# Reshaping a minibinder against a RelE/ParE family toxin

The target is a type II toxin-antitoxin system RelE/ParE family toxin from Pelagicoccus.

Target sequence: MERAEERAGSRVVGLIFHRLVQQDLRVVLRYYEKEGGSALADRFFRELDTLVHEIENHPTRFHKVAGNLRRADLERFPYHLLFTEGTKGIRVLVLRHHRRNPNFGIQRK

Starting binder: MSEIRREAREIIREYRERMEKLQKKYEGKGGSFFKFLKEDLEQLAEYVDEEEEGEGPGDPEKLEEVKEELKDLKREIRRFEKLLEEEEEER

The predicted pose of the binder on its target:
């Protein structure tokens, strides 16, 4: 039942990633794999996947930080996603450390 | 030099086949993240296939860097596979 419900027309709004998010993710996964091995990197990946699903399904749960830009924080890691919501869907712009310069990634379209 | 490019193409083809199998087996699960991984793979494939030195990995050092990026992508795909398997087992 779960497989059919996910596809049953509830996906009116699509979610896509800016191409540079791939690099953002690789950097973080490398870091955590080096710091705590595959298990730590896997936990980061799982939390990120969970957060992306929450954004896709409930984007307005996440507060705006500027204009149409919203911020979604990982629970156990000091990283967050910035995303926009528009008429064509949700676009995840950047995966960034909480202490990174707040202008990093916000010019991605 | 062409040997490194050929190796990268073979790895990319292998993971294309893996992504197709995952898509078929788990259709409807992890859709957005699956698209993310697939796009990542295709961008690397495009880079490897570029013939112009200024736009693609024309020299051996750049091709070696592509091999390292493919290793990272392999790990990302494997993490995704584990995620999907764990969801299936937890039913």
């Amino acid at each position: 039942m779960e497989r059919a419900e996910e596809r049953a027309g509830s996906r009116v709004v699509g979610l896509i990633f800016h191409r540079l998010v791939q690099q953002d993710l690789r950097v973080v996964l490398r870091y955590y794999e080096k710091e705590g091995g595959s298990a730590l990197a896997d936990r980061f990946f799982r939390e990120l996947d969970t957060l992306v699903h929450e954004i896709e399904n409930h984007p307005t749960r996440f507060h705006k930080v500027a204009g149409n830009l919203r911020r979604a924080d990982l629970e156990r890691f000091p990283y967050h996603l910035l995303f926009t919501e528009g008429t064509k869907g949700i676009r995840v712009l950047v995966l960034r450390h909480h202490r990174r310069n707040p202008n990093f990634g916000i010019q991605r379209k | 030099m062409s040997e490194i490019r050929r190796e990268a193409r073979e790895i990319i083809r292998e993971y294309r086949e893996r992504m197709e199998k995952l898509q078929k087996k788990y259709e409807g699960k992890g859709g957005s993240f699956f698209k993310f991984l697939k796009e990542d793979l295709e961008q690397l494939a495009e880079y490897v296939d570029e013939e112009e030195e200024g736009e693609g990995p024309g020299d051996p050092e750049k091709l070696e860097e592509v091999k390292e990026e493919l290793k990272d992508l392999k790990r990302e795909i494997r993490r995704f596979e584990k995620l999907l398997e764990e969801e299936e087992e937890e039913r």

Binding has not been measured, and every structure and outcome here is a computed prediction.

## Helix 3 and the target's D42 and D49

The first design, E27Q/K82R/E87D, is a predicted loss against the starting binder, which serves as the reference until a design surpasses it. In the reference, binder K82 forms a salt bridge with target D42, binder E87 lies near the similarly charged target D49, and binder E27 sits in a loop without lasting target contact. The variant cannot be placed reliably on the target, so its contacts offer no explanation.

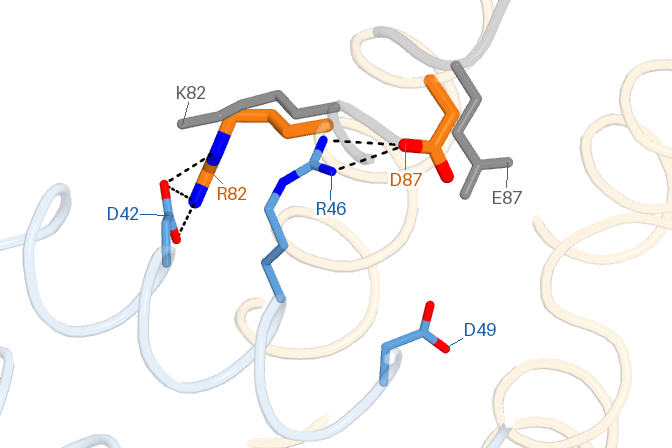
K82R and E87D near target D42, R46 and D49, with old side chains in gray, new ones in orange and target residues in blue. Each close-up shows one of several predicted models, with close polar atoms joined by dashes; only those that persist from model to model count as bonds in the text.

D72A/R79M/L83F, all on helix 3, is expected to reduce affinity sharply. Binder D72 normally pairs with target R30, binder R79 with target E33 and D42, and binder L83 rests against target R46 and D49. No dependable binding arrangement emerges. Removing complementary charges is a plausible cause, though the bulkier ring at 83 could contribute.

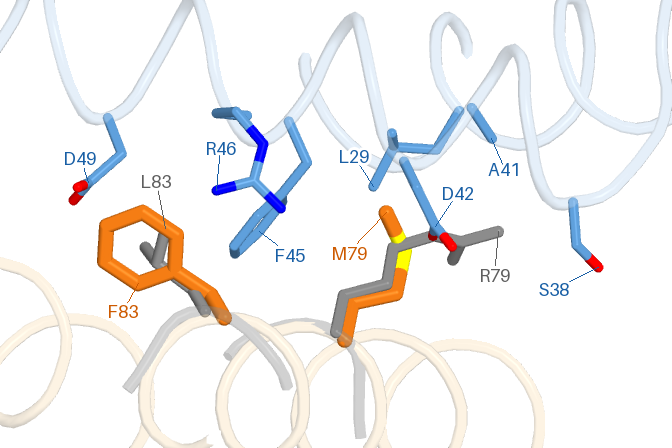
R79M and L83F overlaid on the reference pose, near target D42, F45, R46 and D49.

R79F alone is also a large predicted loss, again with an uncertain pose. Arginine does double duty here: its charged tip pairs with target E33 and D42 while the side chain also lies against target F45. Phenylalanine could supply packing but no charge, which suggests that a hydrophobic group is insufficient beside these acids.

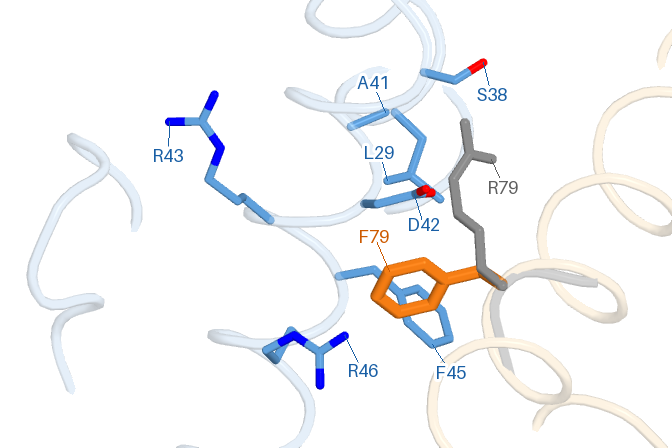
R79F overlaid on the reference pose, near target L29, A41, D42 and F45.

## Around the target's F17, F45 and D49

F36L/E39L/F80L leaves predicted affinity about the same, and the reference stands. On binder helix 2, L36 keeps contact with target F17, V21 and Q22 but loses L25, while L39 meets target R19. On helix 3, L80 only grazes target F45, against which the phenylalanine lay. Binder D72 also gains a salt bridge to target R26, so new contacts may offset the thinner packing.

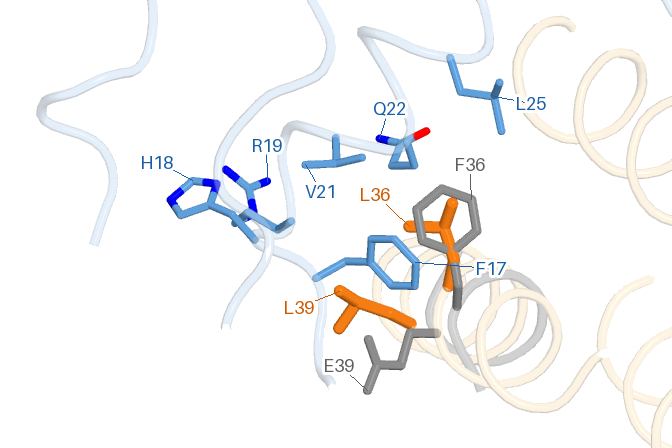
F36L and E39L beside target F17, R19, V21, Q22 and L25.

E27Q/K35E/R79K/F80H is far inferior by the score. Binder E27 and K35 have little or no target contact in the reference, whereas R79 and F80 both lean on target F45. Lysine retains arginine's charge without its broad, flat tip, and histidine is more polar than phenylalanine. Either change might matter, but the variant has no trustworthy pose and the replacements cannot be separated.

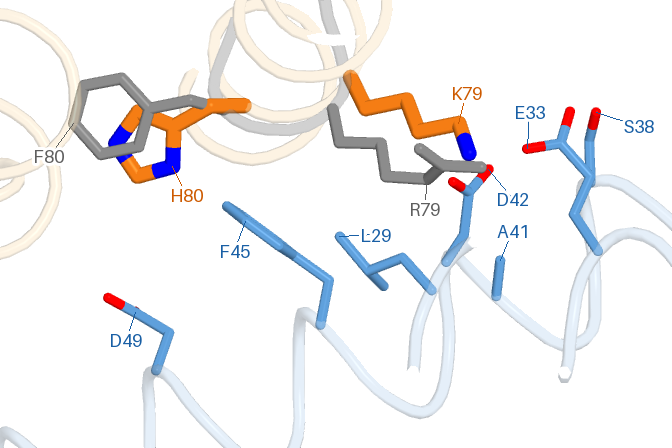
R79K and F80H superimposed on the reference pose, with target E33, D42 and F45.

E87K brings a large predicted gain and becomes the reference. The old glutamate, near the end of helix 3, puts a negative charge beside target D49, and lysine turns that likely repulsion into a salt bridge. Elsewhere, binder S32 gains a hydrogen bond to the backbone of target L15, and binder R79 reaches target A41. Because this replacement comes alone, the gain belongs to it.

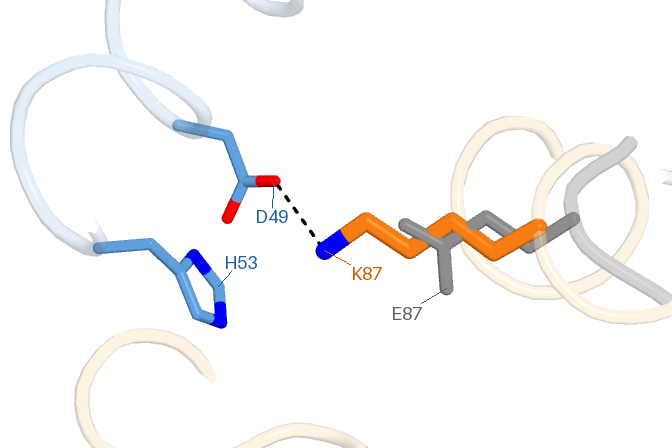
E87K beside target D49 and H53.

Added to K87, F33L/E50R/E69A/E76Q is expected to enhance affinity, and all its replacements carry forward. On helix 2, binder L33 keeps target F45 and D49 but gives up F17 and L48. On helix 3, binder Q76 touches target L25 as well as L29, and A69 still meets target R26. Binder position 50 remains without steady contact, while binder Q43 gains a hydrogen bond to target Q22. A neutral residue at 76 may suit the neighbouring leucines better than a charge, though its share is not isolated.

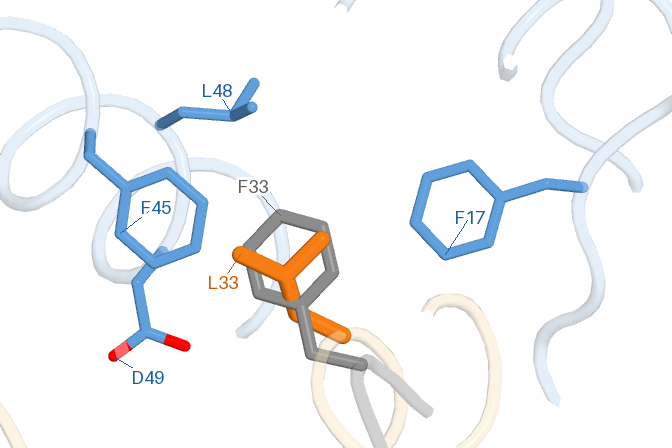
F33L among target F17, F45, L48 and D49.

A large predicted loss follows from L33Y/L44Q/F80K. Binder Y33 adds contacts with target F17 and L25, binder K80 stays against target F45 while pairing with D49, and binder position 44 still only brushes target R26. These richer contacts do not explain the result. One possibility is the cost of taking a hydroxyl and a charge out of water and into a largely hydrophobic patch.

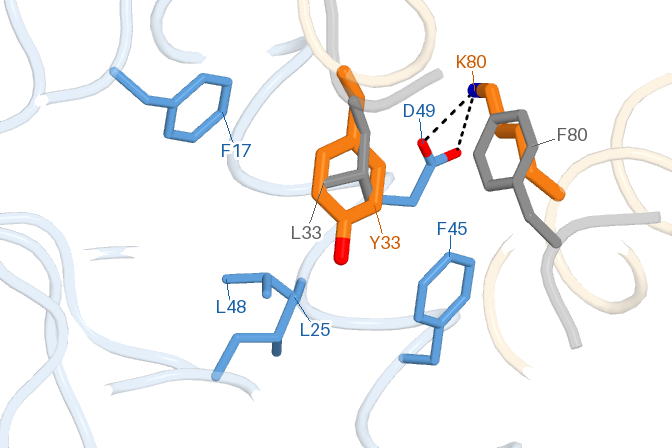
L33Y and F80K with target F17, L25, F45 and D49.

E86D makes no appreciable predicted difference and is not kept. Aspartate is a carbon shorter than glutamate, yet it maintains the salt bridge from helix 3 to target R46, perhaps because that long, flexible arginine can adjust.

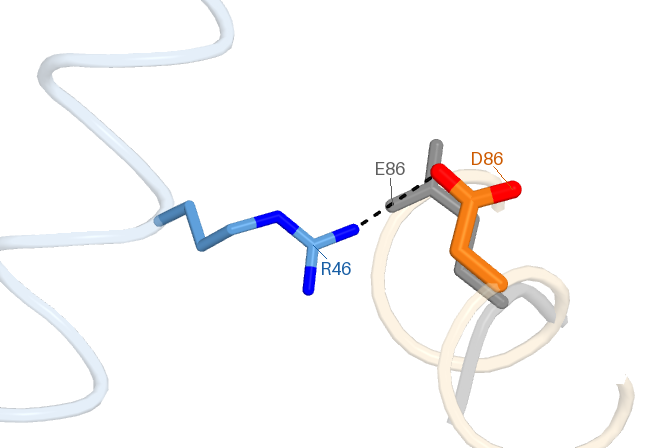
E86D opposite target R46.

L33M is about level by the score, so leucine stays. Methionine touches the same target residues, F45 and D49. Binder F36 regains target L25, while binder Q43 loses its hydrogen bond to target Q22. Either medium-sized hydrophobic side chain seems to serve at 33.

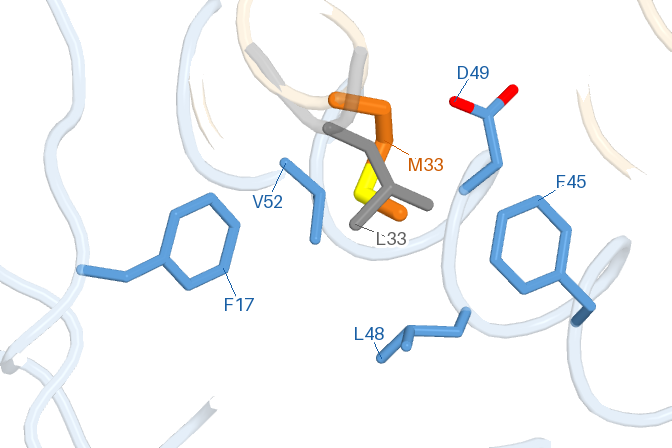
L33M surrounded by target F17, F45, L48, D49 and V52.

## Helix 2 and the target's Q22 and L15

Y15N/D40S/Q43N is superior by the score and becomes the reference. Binder S40 trades the aspartate's salt bridge with target R26 for a hydrogen bond to target Q22. The shorter binder N43 lets go of Q22, and position 15, on helix 1, has no steady target contact before or after.

Helix 3 responds too: D72 now pairs with target R26, Q76 hydrogen-bonds to target Q22, and R79 bonds to the backbone of target S38 while packing less against D42. The gain may come from this rearranged polar network, in which one residue takes over a partner that another releases.

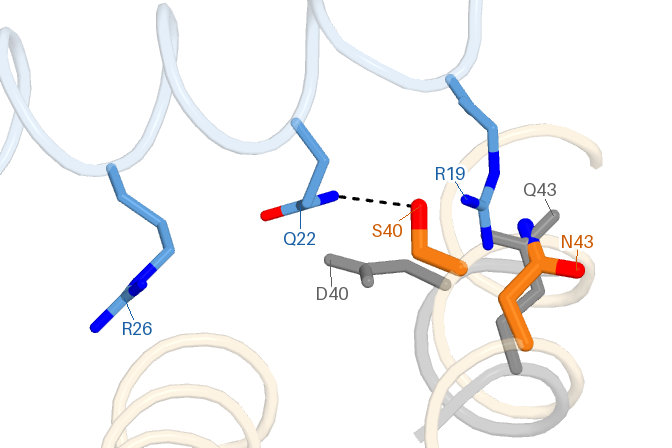
D40S and Q43N near target R19, Q22 and R26.

R16K/S32P/E86D is predicted to be neutral and is set aside. Binder P32 loses the serine's hydrogen bonds to target L15 and E56 but nestles against L15, V52, H53 and E56, so packing may compensate. Proline is also generally easier to accommodate at the start of a helix, as here. Binder D86 still pairs with target R46, and K16 makes no lasting contact.

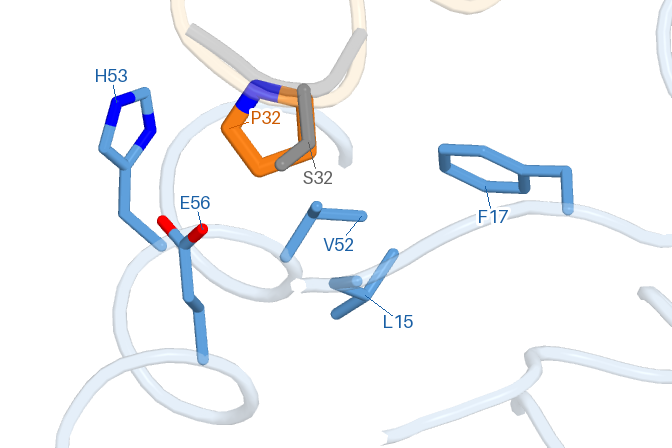
S32P beside target L15, V52, H53 and E56.

## The target's helical face, from Q22 to D49

F36N/L73P/Q76F/L83Q is expected to reduce affinity greatly. In the reference, binder F36 covers target F17, V21 and Q22, binder Q76 hydrogen-bonds to target Q22, and binder L83 lies along target R46 and D49. The replacements make 36 and 83 polar, remove the amide at 76 and put a proline in the middle of helix 3, where it could break the helix. With no reliable pose, any of these could be responsible.

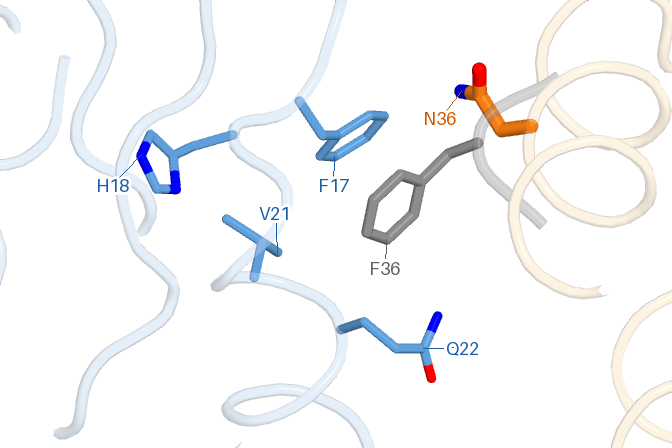
F36N overlaid on the reference pose, near target F17, V21 and Q22.

G31S/L73F/L83Q is likewise a large predicted loss. Binder S31, in a loop, gains a hydrogen bond to target D49, and binder F73 settles against target Q22. However, binder Q83 only skims the surface that leucine covered, binder K87 loses its salt bridge to target D49, and binder R79 loses its bond to target S38. Loosening of the end of helix 3 is a reasonable inference, although L83Q is not tested alone.

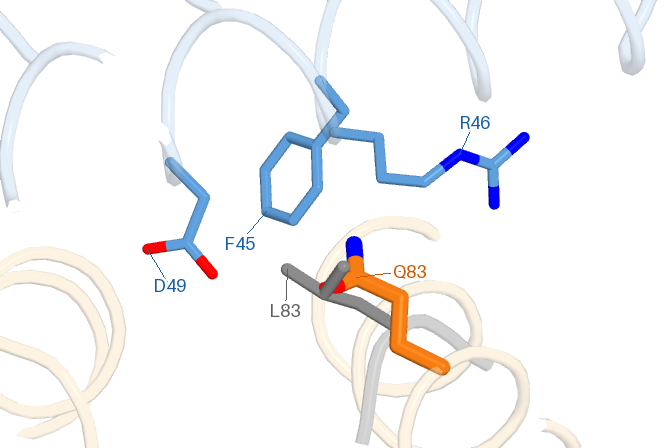
L83Q facing target F45, R46 and D49.

By the score, F36L/D72S/Q76K/E86K is far inferior to the reference. Binder S72 cannot keep the salt bridges to target R26 and R30, and binder K86 sets a positive charge against target R46. Binder K76 adds a hydrogen bond to the backbone of target Q22 but brings charge beside L25 and L29, while binder L36 loses target V21. Since F36L appeared earlier in a neutral design, the altered charges are the likelier cause.

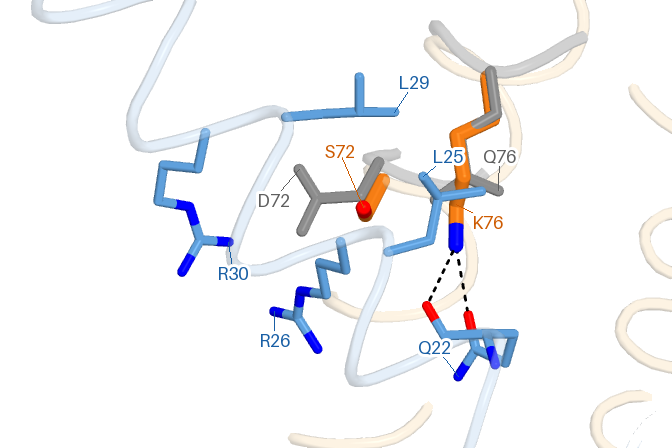
Q76K and D72S along target Q22, L25, R26, L29 and R30.

E86D, now made alone on the current reference, again leaves expected affinity essentially unchanged. The salt bridge to target R46 persists with either acid, suggesting that length matters little here. Glutamate is retained.

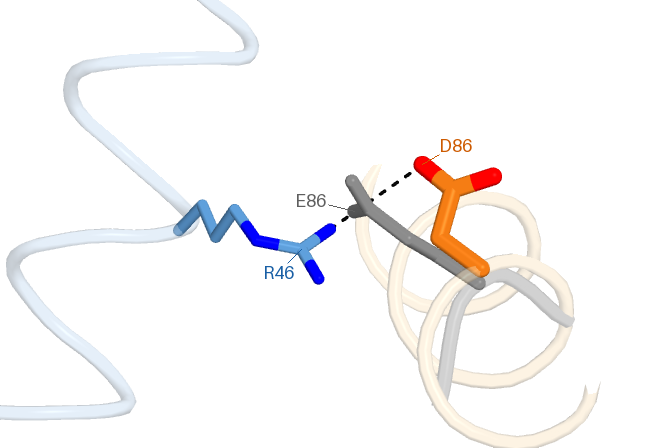
E86D next to target R46.

E65N/K74G/R75K, on helix 3, yields neither a predicted gain nor a loss and is not adopted. Binder positions 65 and 74 have no steady target contact in either form. Binder K75 makes a salt bridge with target E33, which the arginine hardly reaches. That pairing may be worth little, or glycine's tendency to destabilize a helix may cancel it.

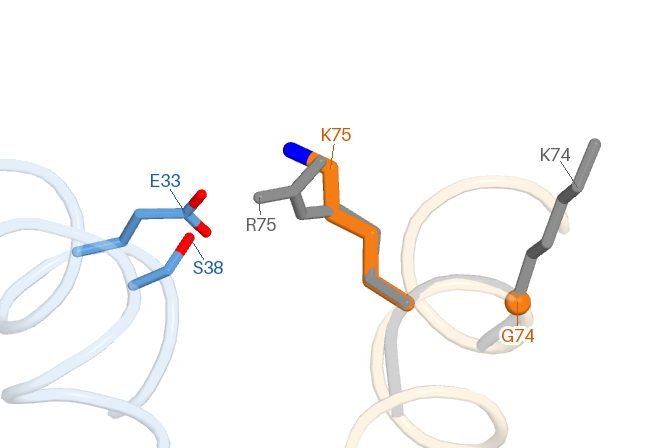
R75K and K74G with target E33 and S38.

## The whole interface

The best design overall carries Y15N/F33L/D40S/Q43N/E50R/E69A/E76Q/E87K. It is a large predicted gain over the start, and its interface is modelled with confidence.

Final binder: MSEIRREAREIIRENRERMEKLQKKYEGKGGSLFKFLKESLENLAEYVDREEEGEGPGDPEKLEEVKEALKDLKRQIRRFEKLLEEKEEER

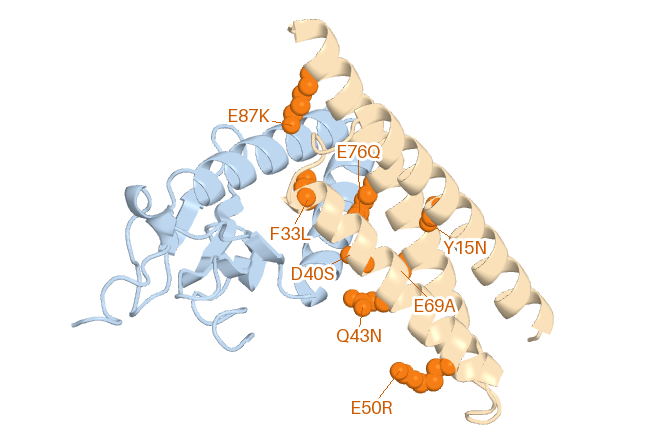
The final complex, with the target in pale blue, the binder in pale orange and side chains that differ from the start as orange spheres.

The predictions favor a helix 3 whose charges complement the target's. The clearest evidence is for lysine at 87, opposite target D49, and arginine at 79, between target E33 and D42. The best design also keeps binder K82 against target D42, binder D72 against target R26 and R30, and an acid at 86, where either length serves, against target R46.

For packing, they favor hydrophobic binder side chains: leucine or methionine at 33, phenylalanine or possibly leucine at 36 and 80, and leucine at 83. These cover the target around F17, V21, F45 and R46. Near target Q22, the neutral hydrogen-bonding binder residues S40 and Q76 appear suitable, though each arrives with other replacements. Binder position 32 seems to accept serine or proline beside target L15.

The predictions argue against an acid at binder position 87 and against giving up R79. Less directly, from designs with several replacements, they disfavor polar or charged groups at the hydrophobic positions, loss of the acids at 72 and 86, lysine at 76 and proline within helix 3. Added contacts alone are a poor guide to predicted affinity, since each side chain's charge and polarity must also suit its surroundings.